User: The target is UPF0251 protein Desgi_3357, from Desulfallaceae.

Target sequence: MPRPRKRRRVGFLPRVTYFQPVGLDEEFREELITVDEIEALRLKDMQGLDQENCAEHMDIAQSTFQRILTSARKKLSTAILEGKAIRIEGGDYKLMPYKLECDDCGHDWIKTNWSYPDDAIDCPRCGGKGKKWRGR

Starting binder: GKAEEAESLIQRLGRALFRLQEEQEESKSIPVPKEVLEEYQILIEKFKEGKEKYPMRAEDYQNLIDFAEFLYNTGKRRIEKAEKAAQ

Predicted complex (target, then binder):
């Protein structure tokens, strides 16, 4: 029996999933950047991890990580240089559980699933709309 | 109720899993102790039992299983890499 294909591990969903150029009165074309592609950008280009650590975080081979990163960089550059909107959705990924901590009361809890963008993160102890603790 | 039981078990086992992850991260320049890998395997079995017992939360238990398997495999690879470097 072949082993099931592993989905890319993603530890963060962006809060905004649609970006559009300002000042255009017409429909603009979109670049579709997948959730796993955004994660590759986050780990490599925002957080500055080396390729081996990035691949480990996403639970994929280094060559797979490089392909995802290259695609993500091309799509982002294209959107900026050609004036396209950016839509973030889709991809072959799996959200991992995360430990959250309330900035208001200090309670921590395990969040095992996300329903983005509809998922408001309220502290289950105090009800505060404190900041999610993500990615250190 | 069953929903509260399922949530309580998720939180209890999930906290144990994140404590093991912290222990593994503290040892990242040293091979992960094999006892940590054994504890991951124990938690994976408990998550599988929870998934069966609380089908209304099966996706949450599955996400925890997958995360625990990821942590286990990461630690196992570090041990194997360290053993090869010692040759």
């Amino acid at each position: 029996m072949p082993r099931p294909r592993k989905r890319r591990r993603v530890g963060f969903l962006p809060r905004v999933t649609y970006f559009q150029p300002v000042g255009l009165d017409e429909e603009f074309r979109e670049e579709l950047i997948t959730v796993d592609e955004i994660e590759a950008l986050r780990l490599k280009d925002m957080q500055g991890l080396d390729q081996e650590n990035c691949a480990e975080h996403m639970d994929i081979a280094q060559s797979t990580f490089q392909r995802i990163l290259t695609s993500a960089r091309k799509k982002l550059s294209t959107a900026i240089l050609e004036g396209k909107a950016i839509r973030i959705e889709g991809g072959d990924y799996k959200l991992m559980p995360y430990k959250l901590e309330c900035d208001d009361c200090g309670h921590d809890w395990i969040k095992t699933n996300w329903s983005y963008p509809d998922d408001a993160i309220d502290c289950p102890r105090c009800g505060g709309k404190g900041k999610k603790w993500r990615g250190r | 109720g069953k929903a509260e039981e399922a949530e309580s078990l998720i939180q209890r086992l999930g906290r144990a899993l994140f404590r093991l992850q912290e222990e593994q991260e503290e040892s990242k320049s040293i091979p992960v102790p094999k006892e940590v890998l054994e504890e991951y395997q124990i938690l994976i079995e408990k998550f599988k039992e929870g998934k069966e017992k609380y089908p209304m939360r099966a996706e949450d238990y599955q996400n925890l299983i997958d995360f625990a398997e990821f942590l286990y495999n990461t630690g196992k690879r570090r041990i194997e890499k360290a053993e090869k470097a010692a040759q």

Reply: Every structure and outcome here comes from computational prediction, with no affinity measured.

User: The first round is F67V, in the binder's third helix, where Phe67 rests on the target's Met96 and Pro97. Is the variant predicted to be affinity-enhancing, affinity-reducing or neutral?

Reply: Affinity-reducing, by prediction. Valine reaches the same residues, but the binder settles into a different position. The smaller side chain probably covers this nonpolar patch less well. The starting binder remains the working design.

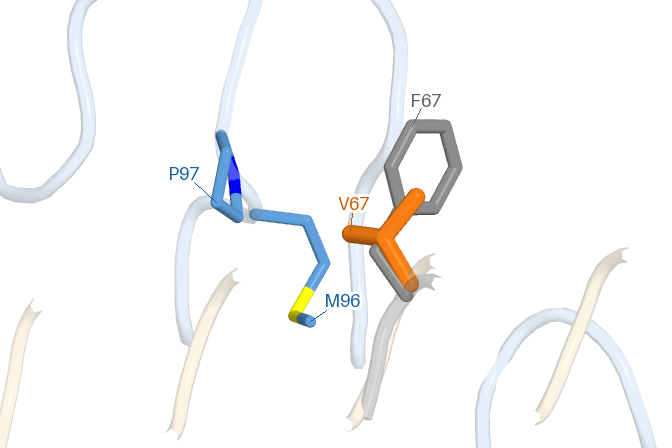
F67V beside target Met96 and Pro97, with the old binder overlaid on the new pose, the old side chain gray, the new one orange and target residues blue. Each close-up shows one of several predicted models, with close polar atoms joined by dashes; the description keeps to bonds found in a majority of the models.

User: Next are E59K and L64I, in that same helix. Glu59 hydrogen-bonds to the target's Asn113, and Leu64 lies against its Pro97 and Thr112. Would you agree that the variant is predicted to bind better?

Reply: No, it's about equal, so neither replacement is kept. Ile64 preserves leucine's contacts. Lys59 only grazes Asn113, but the binder's Asp60 picks up a hydrogen bond there, which may compensate.

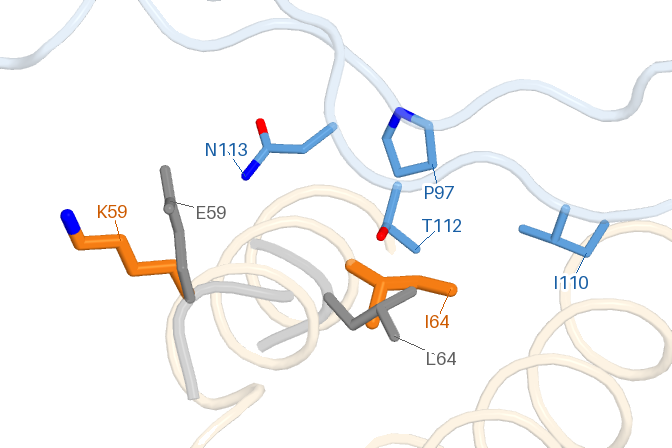
E59K and L64I with target Pro97, Ile110, Thr112 and Asn113.

User: Assume R78K is introduced in the third helix, where Arg78 has no lasting contact with the target. Is binding predicted to drop?

Reply: No, it's predicted to stay level, and arginine stays. Lysine keeps the charge and makes no lasting contact either. The binder's Glu59 loses its bond to the target's Asn113, apparently at little cost.

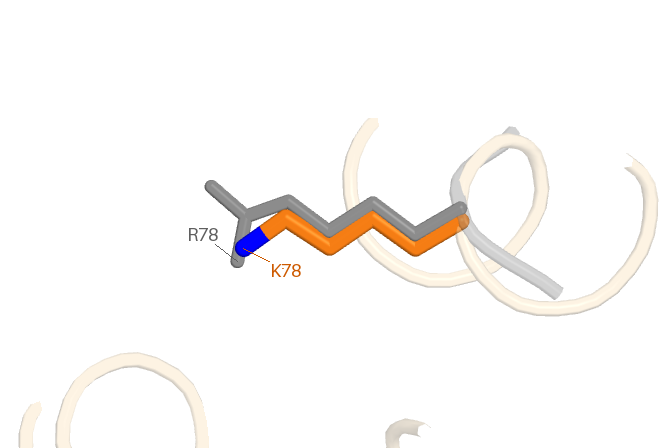
R78K, with the old binder overlaid on the new pose and no target residue close enough to draw.

User: Gln11, in the binder's first helix, touches the target's Ile110 and hydrogen-bonds to its backbone. The binder's Asp60 touches and hydrogen-bonds to the target's Thr112. Do Q11L and D60T make the modelled binder less effective?

Reply: No, equally effective in the prediction, and neither is adopted. Leu11 gives up the hydrogen bond but lies along the target's Asp108, Trp109 and Ile110, while Thr60 just brushes Thr112 and Asn113. Added nonpolar contact may offset the lost bonds.

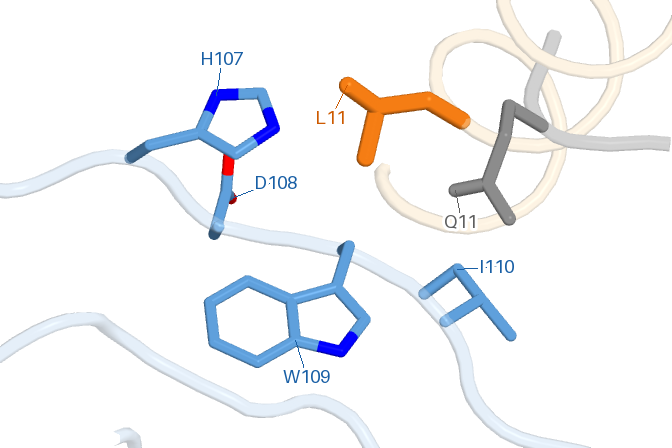
Q11L with target Asp108, Trp109 and Ile110.

User: How would you classify the predicted effect of Q11Y with F70R? Gln11 bonds to the backbone of the target's Ile110, and Phe70, in the binder's third helix, contacts the target's Arg9, Glu56 and His57.

Reply: Affinity-reducing in the model, so both are dropped. Tyr11 trades Ile110 for a hydrogen bond to the target's Asp108 and contact with Trp109. Arg70 bonds to the backbone of Glu56 and His57 but brings positive charge close to Arg9. Repulsion is plausible, though either replacement could be responsible.

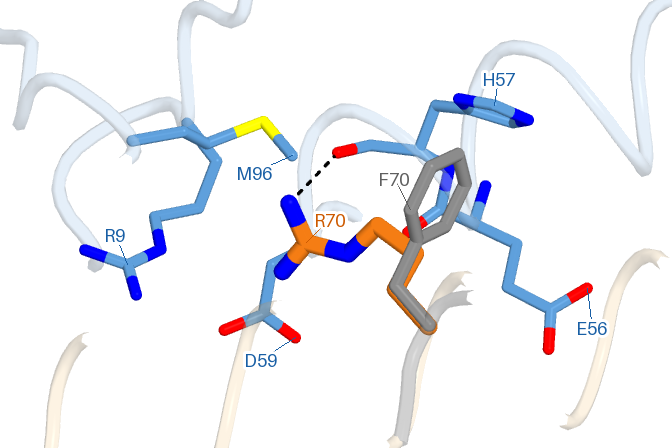
F70R with target Arg9, Glu56, His57 and Met96, the old binder overlaid on the new pose.

User: Arg15, in the binder's first helix, forms a salt bridge with the target's Asp108, bonds to its backbone and touches Ile110. The binder's Arg78 makes no stable contact. My claim is that R15E with R78Q improves predicted binding. Agree or disagree?

Reply: Disagree; it's about equal, and the working design stands. Glu15 leaves Asp108 and Ile110 for a salt bridge with the target's Lys99, so one charge pair seemingly substitutes for another. Gln78 stays clear of the target.

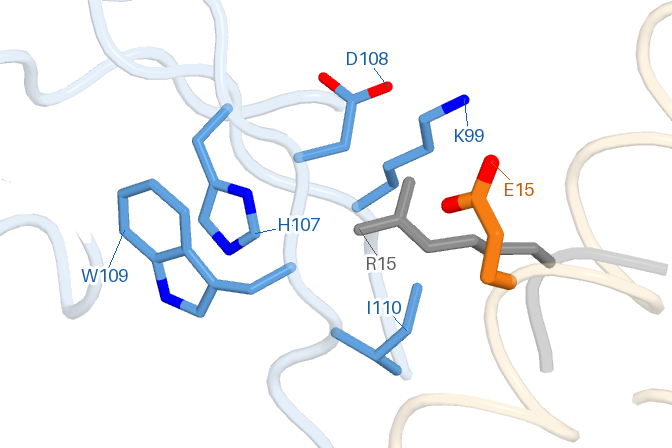
R15E with target Lys99, Asp108 and Ile110.

User: Suppose R15Q alone replaces that arginine, with its links to the target's Asp108 and Ile110. Is binding predicted to fall?

Reply: No, it's predicted to rise, and R15Q enters the working design. Gln15 hydrogen-bonds to Asp108 and still touches Ile110. With both Asp108 and Lys99 of the target nearby, a neutral polar side chain may fit best because it can bond without being repelled by either.

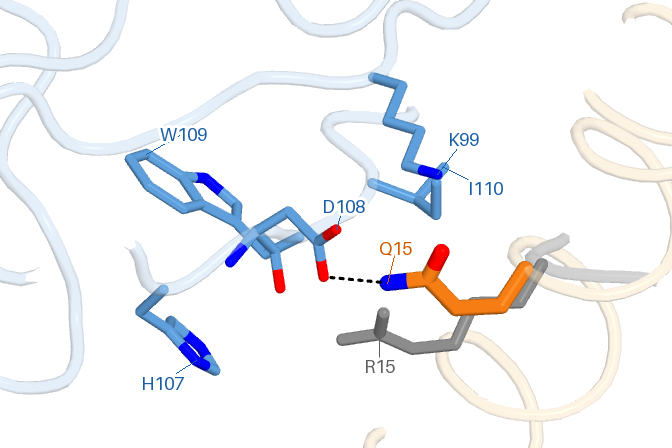
R15Q with target Lys99, Asp108 and Ile110.

User: The binder's Glu59 and Asp60 hydrogen-bond to the target's Asn113 and Thr112, respectively. Do E59D and D60T render it less effective in the model?

Reply: Yes, it's predicted to be less effective, and both are set aside. The shorter Asp59 loses touch with the target, while Thr60 meets Thr112 without a hydrogen bond. Losing both bonds to this loop may be the cost. D60T was tolerated alongside Q11L, so it can't simply take the blame.

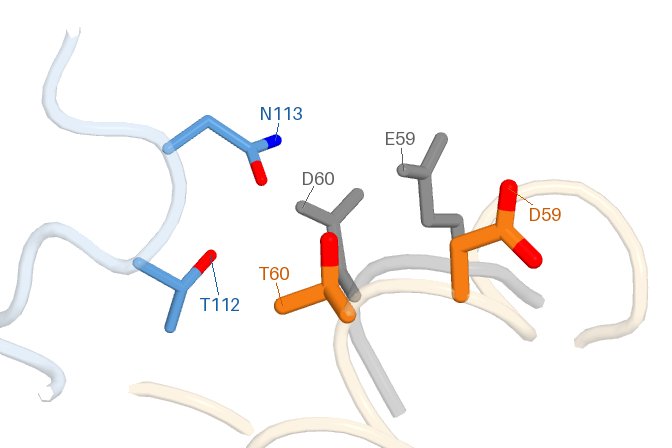
E59D and D60T with target Thr112 and Asn113.

User: Thr74, in the binder's third helix, sits against the target's Glu56. Is T74I expected to enhance affinity, reduce it or be neutral?

Reply: Neutral, by prediction, so threonine stays for this round. Isoleucine meets the same Glu56 and finds no new partner, suggesting that the hydroxyl matters little here.

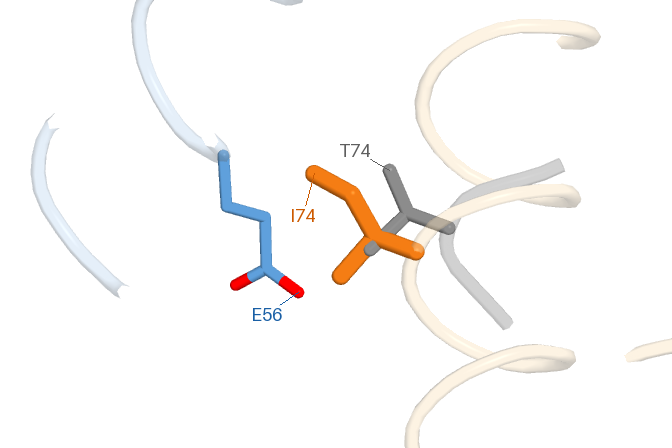
T74I with target Glu56.

User: In the working design, Phe70 contacts the target's Arg9 and Asp59. Would you agree that F70H gives a better predicted binder?

Reply: No, it's about equal, and phenylalanine is retained. His70 loses Asp59 but stays against Arg9. A flat ring beside that arginine may be enough, even a smaller, more polar one.

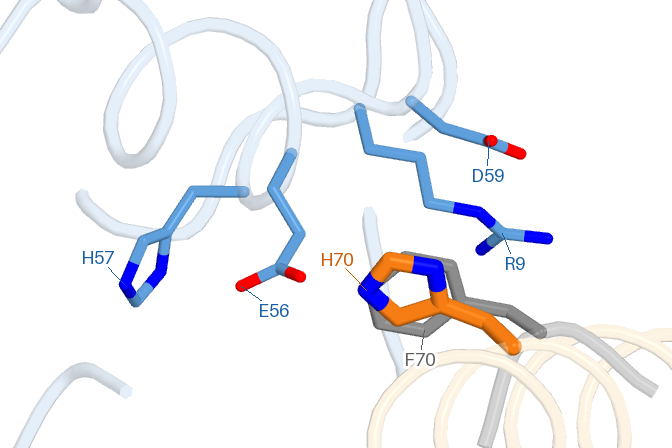
F70H with target Arg9, Glu56, His57 and Asp59.

User: Glu22, in the binder's first helix, forms a salt bridge with the target's Lys99. If E22R is introduced, is binding predicted to drop?

Reply: No, it's predicted to hold steady, and the replacement isn't kept. Arg22 has no lasting target contact. The bridge apparently adds little, as is common for charge pairs exposed to water.

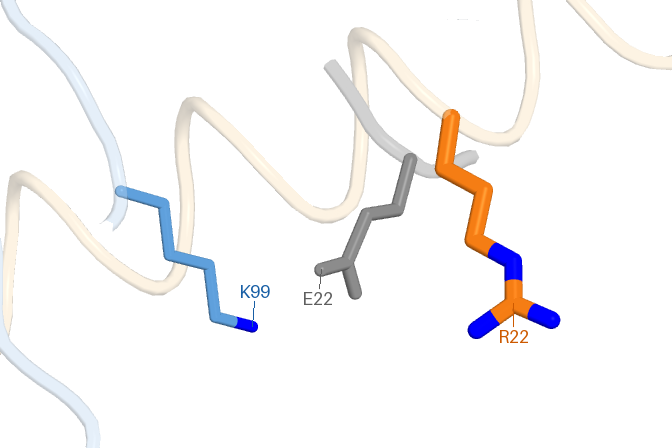
E22R with target Lys99.

User: Take E22N with R57F. Glu22 pairs with the target's Lys99, and Arg57, in a binder loop, skims the target's Thr112. Do they make the modelled binder less effective?

Reply: No, equally effective by prediction, and neither carries forward. Asn22 only brushes the target's Arg136, and Phe57 makes no stable contact. This again suggests that the Lys99 bridge is dispensable.

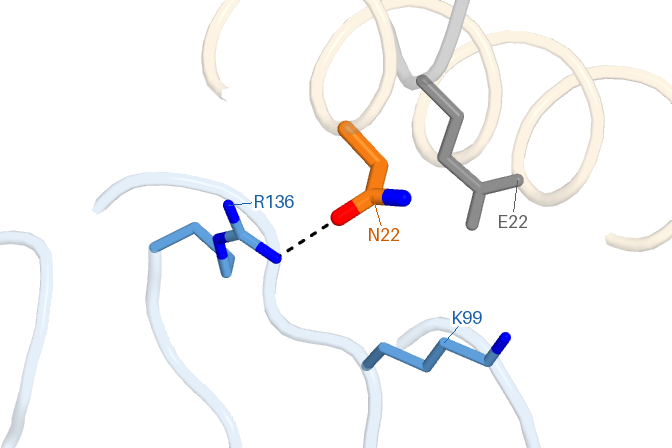
E22N with target Lys99 and Arg136.

User: Now Q62D comes with T74I, both in the third helix. Gln62 has no regular contact with the target, and Thr74 touches its Glu56. Which predicted class does this variant fall into?

Reply: Affinity-enhancing in the model, and both join the working design. Ile74 still meets Glu56 and Asp62 stays off the target, but the binder's Asp66 gains a salt bridge with the target's Arg9. Since T74I alone was neutral, the gain seems to need Q62D, by itself or in combination. Its negative charge might complement nearby positive target residues, but its own contacts offer no explanation.

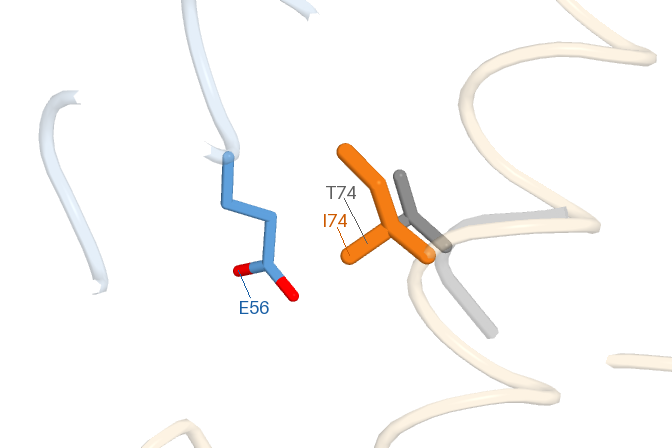
T74I with target Glu56.

User: Phe18, in the binder's first helix, nestles against the target's Pro97, Tyr98, Lys99 and Ile110. The binder's Leu64 touches Pro97 and Thr112. I claim F18Y with L64F is predicted to bind better. Do you agree?

Reply: I disagree; predicted binding is worse, and both are discarded. Tyr18 bonds to the backbone of Pro97 but loses Tyr98, while Phe64 also reaches Ile110. The binder's Asp60 and Asn63 lose their hydrogen bonds to Thr112, although its Arg57 gains one. The extra bulk may crowd this patch, but the two effects can't be separated.

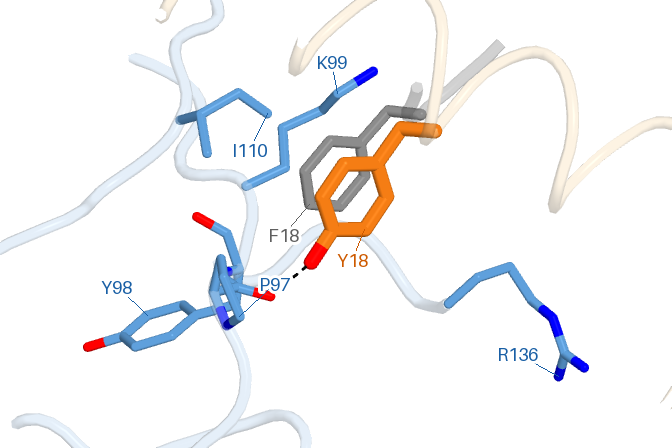
F18Y with target Pro97, Tyr98, Lys99 and Ile110.

User: Assume Q21H and E25V are made in the first helix. Gln21 has no lasting target contact, and Glu25 just grazes the target's His57. Is binding predicted to weaken?

Reply: No, it's predicted to strengthen, and the working design takes both. His21 and Val25 each settle against His57. Elsewhere, the binder's Asp60 and Asn63 gain contact with the target's Asn113 and Trp114, respectively. A ring and a small nonpolar group probably cover His57 better than the flexible polar side chains did, though neither earns the credit alone.

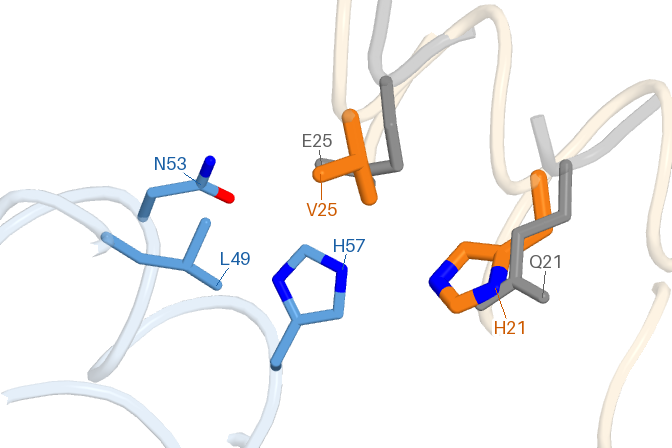
Q21H and E25V with target Leu49, Asn53 and His57.

User: The binder's Phe18 lies against the target's Pro97, Tyr98, Lys99 and Ile110, and its Asp66 forms salt bridges with the target's Arg9 and Lys94. Do F18T and D66E leave the modelled binder less effective?

Reply: Yes, less effective by prediction, so neither is kept. Glu66 preserves the bridges, whereas Thr18 reaches only Lys99. The missing ring is the likelier cause, though it isn't tested alone.

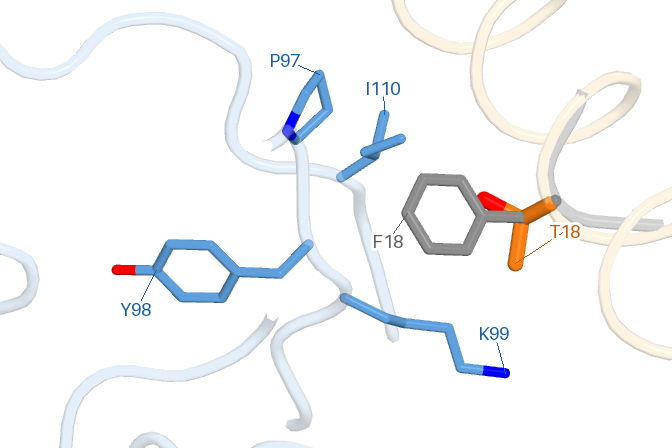
F18T with target Pro97, Tyr98, Lys99 and Ile110.

User: Which design is best overall?

Reply: The one carrying R15Q, Q21H, E25V, Q62D and T74I. It is predicted to bind far better than the starting binder, with a confidently modelled interface.

Its sequence: GKAEEAESLIQRLGQALFRLHEEQVESKSIPVPKEVLEEYQILIEKFKEGKEKYPMRAEDYDNLIDFAEFLYNIGKRRIEKAEKAAQ

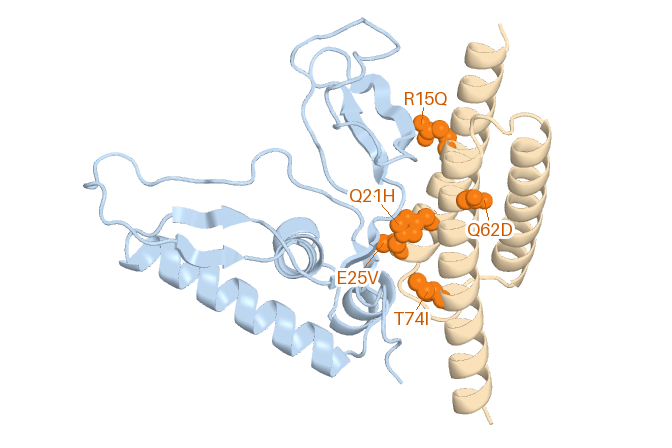
The whole final complex, with the target pale blue, the binder pale orange and side chains that differ from the start as orange spheres.

User: What does this target want from a binder?

Reply: The predictions favor a nonpolar center, with the binder's Phe18, Leu64 and Phe67 gathered around the target's Pro97 and reaching its Met96 and Ile110. Beside it, they favor neutral, polar Gln15 at the target's Asp108, His21 and Val25 against its His57, and a ring at binder position 70 next to its Arg9.

Around these, the binder's Gln11 bonds to the backbone of the target's Ile110, and its Asp60 and Asn63 bond to Thr112. An acidic residue at binder position 66 pairs with the target's Arg9 and Lys94, with Asp62 and Ile74 favored together on the same helix. In the final model, the binder's Arg78 and Lys81 also pair with the target's Glu56 and Glu52, though those bridges go untested. Binder position 22 tolerates varied charge.

The predictions argue against shrinking Phe67. More tentatively, since the evidence comes from paired replacements, they disfavor shrinking Phe18, enlarging binder positions 18 and 64 together, giving up the hydrogen bonds at 59 and 60 without compensation, and placing positive charge at 70 beside the target's Arg9.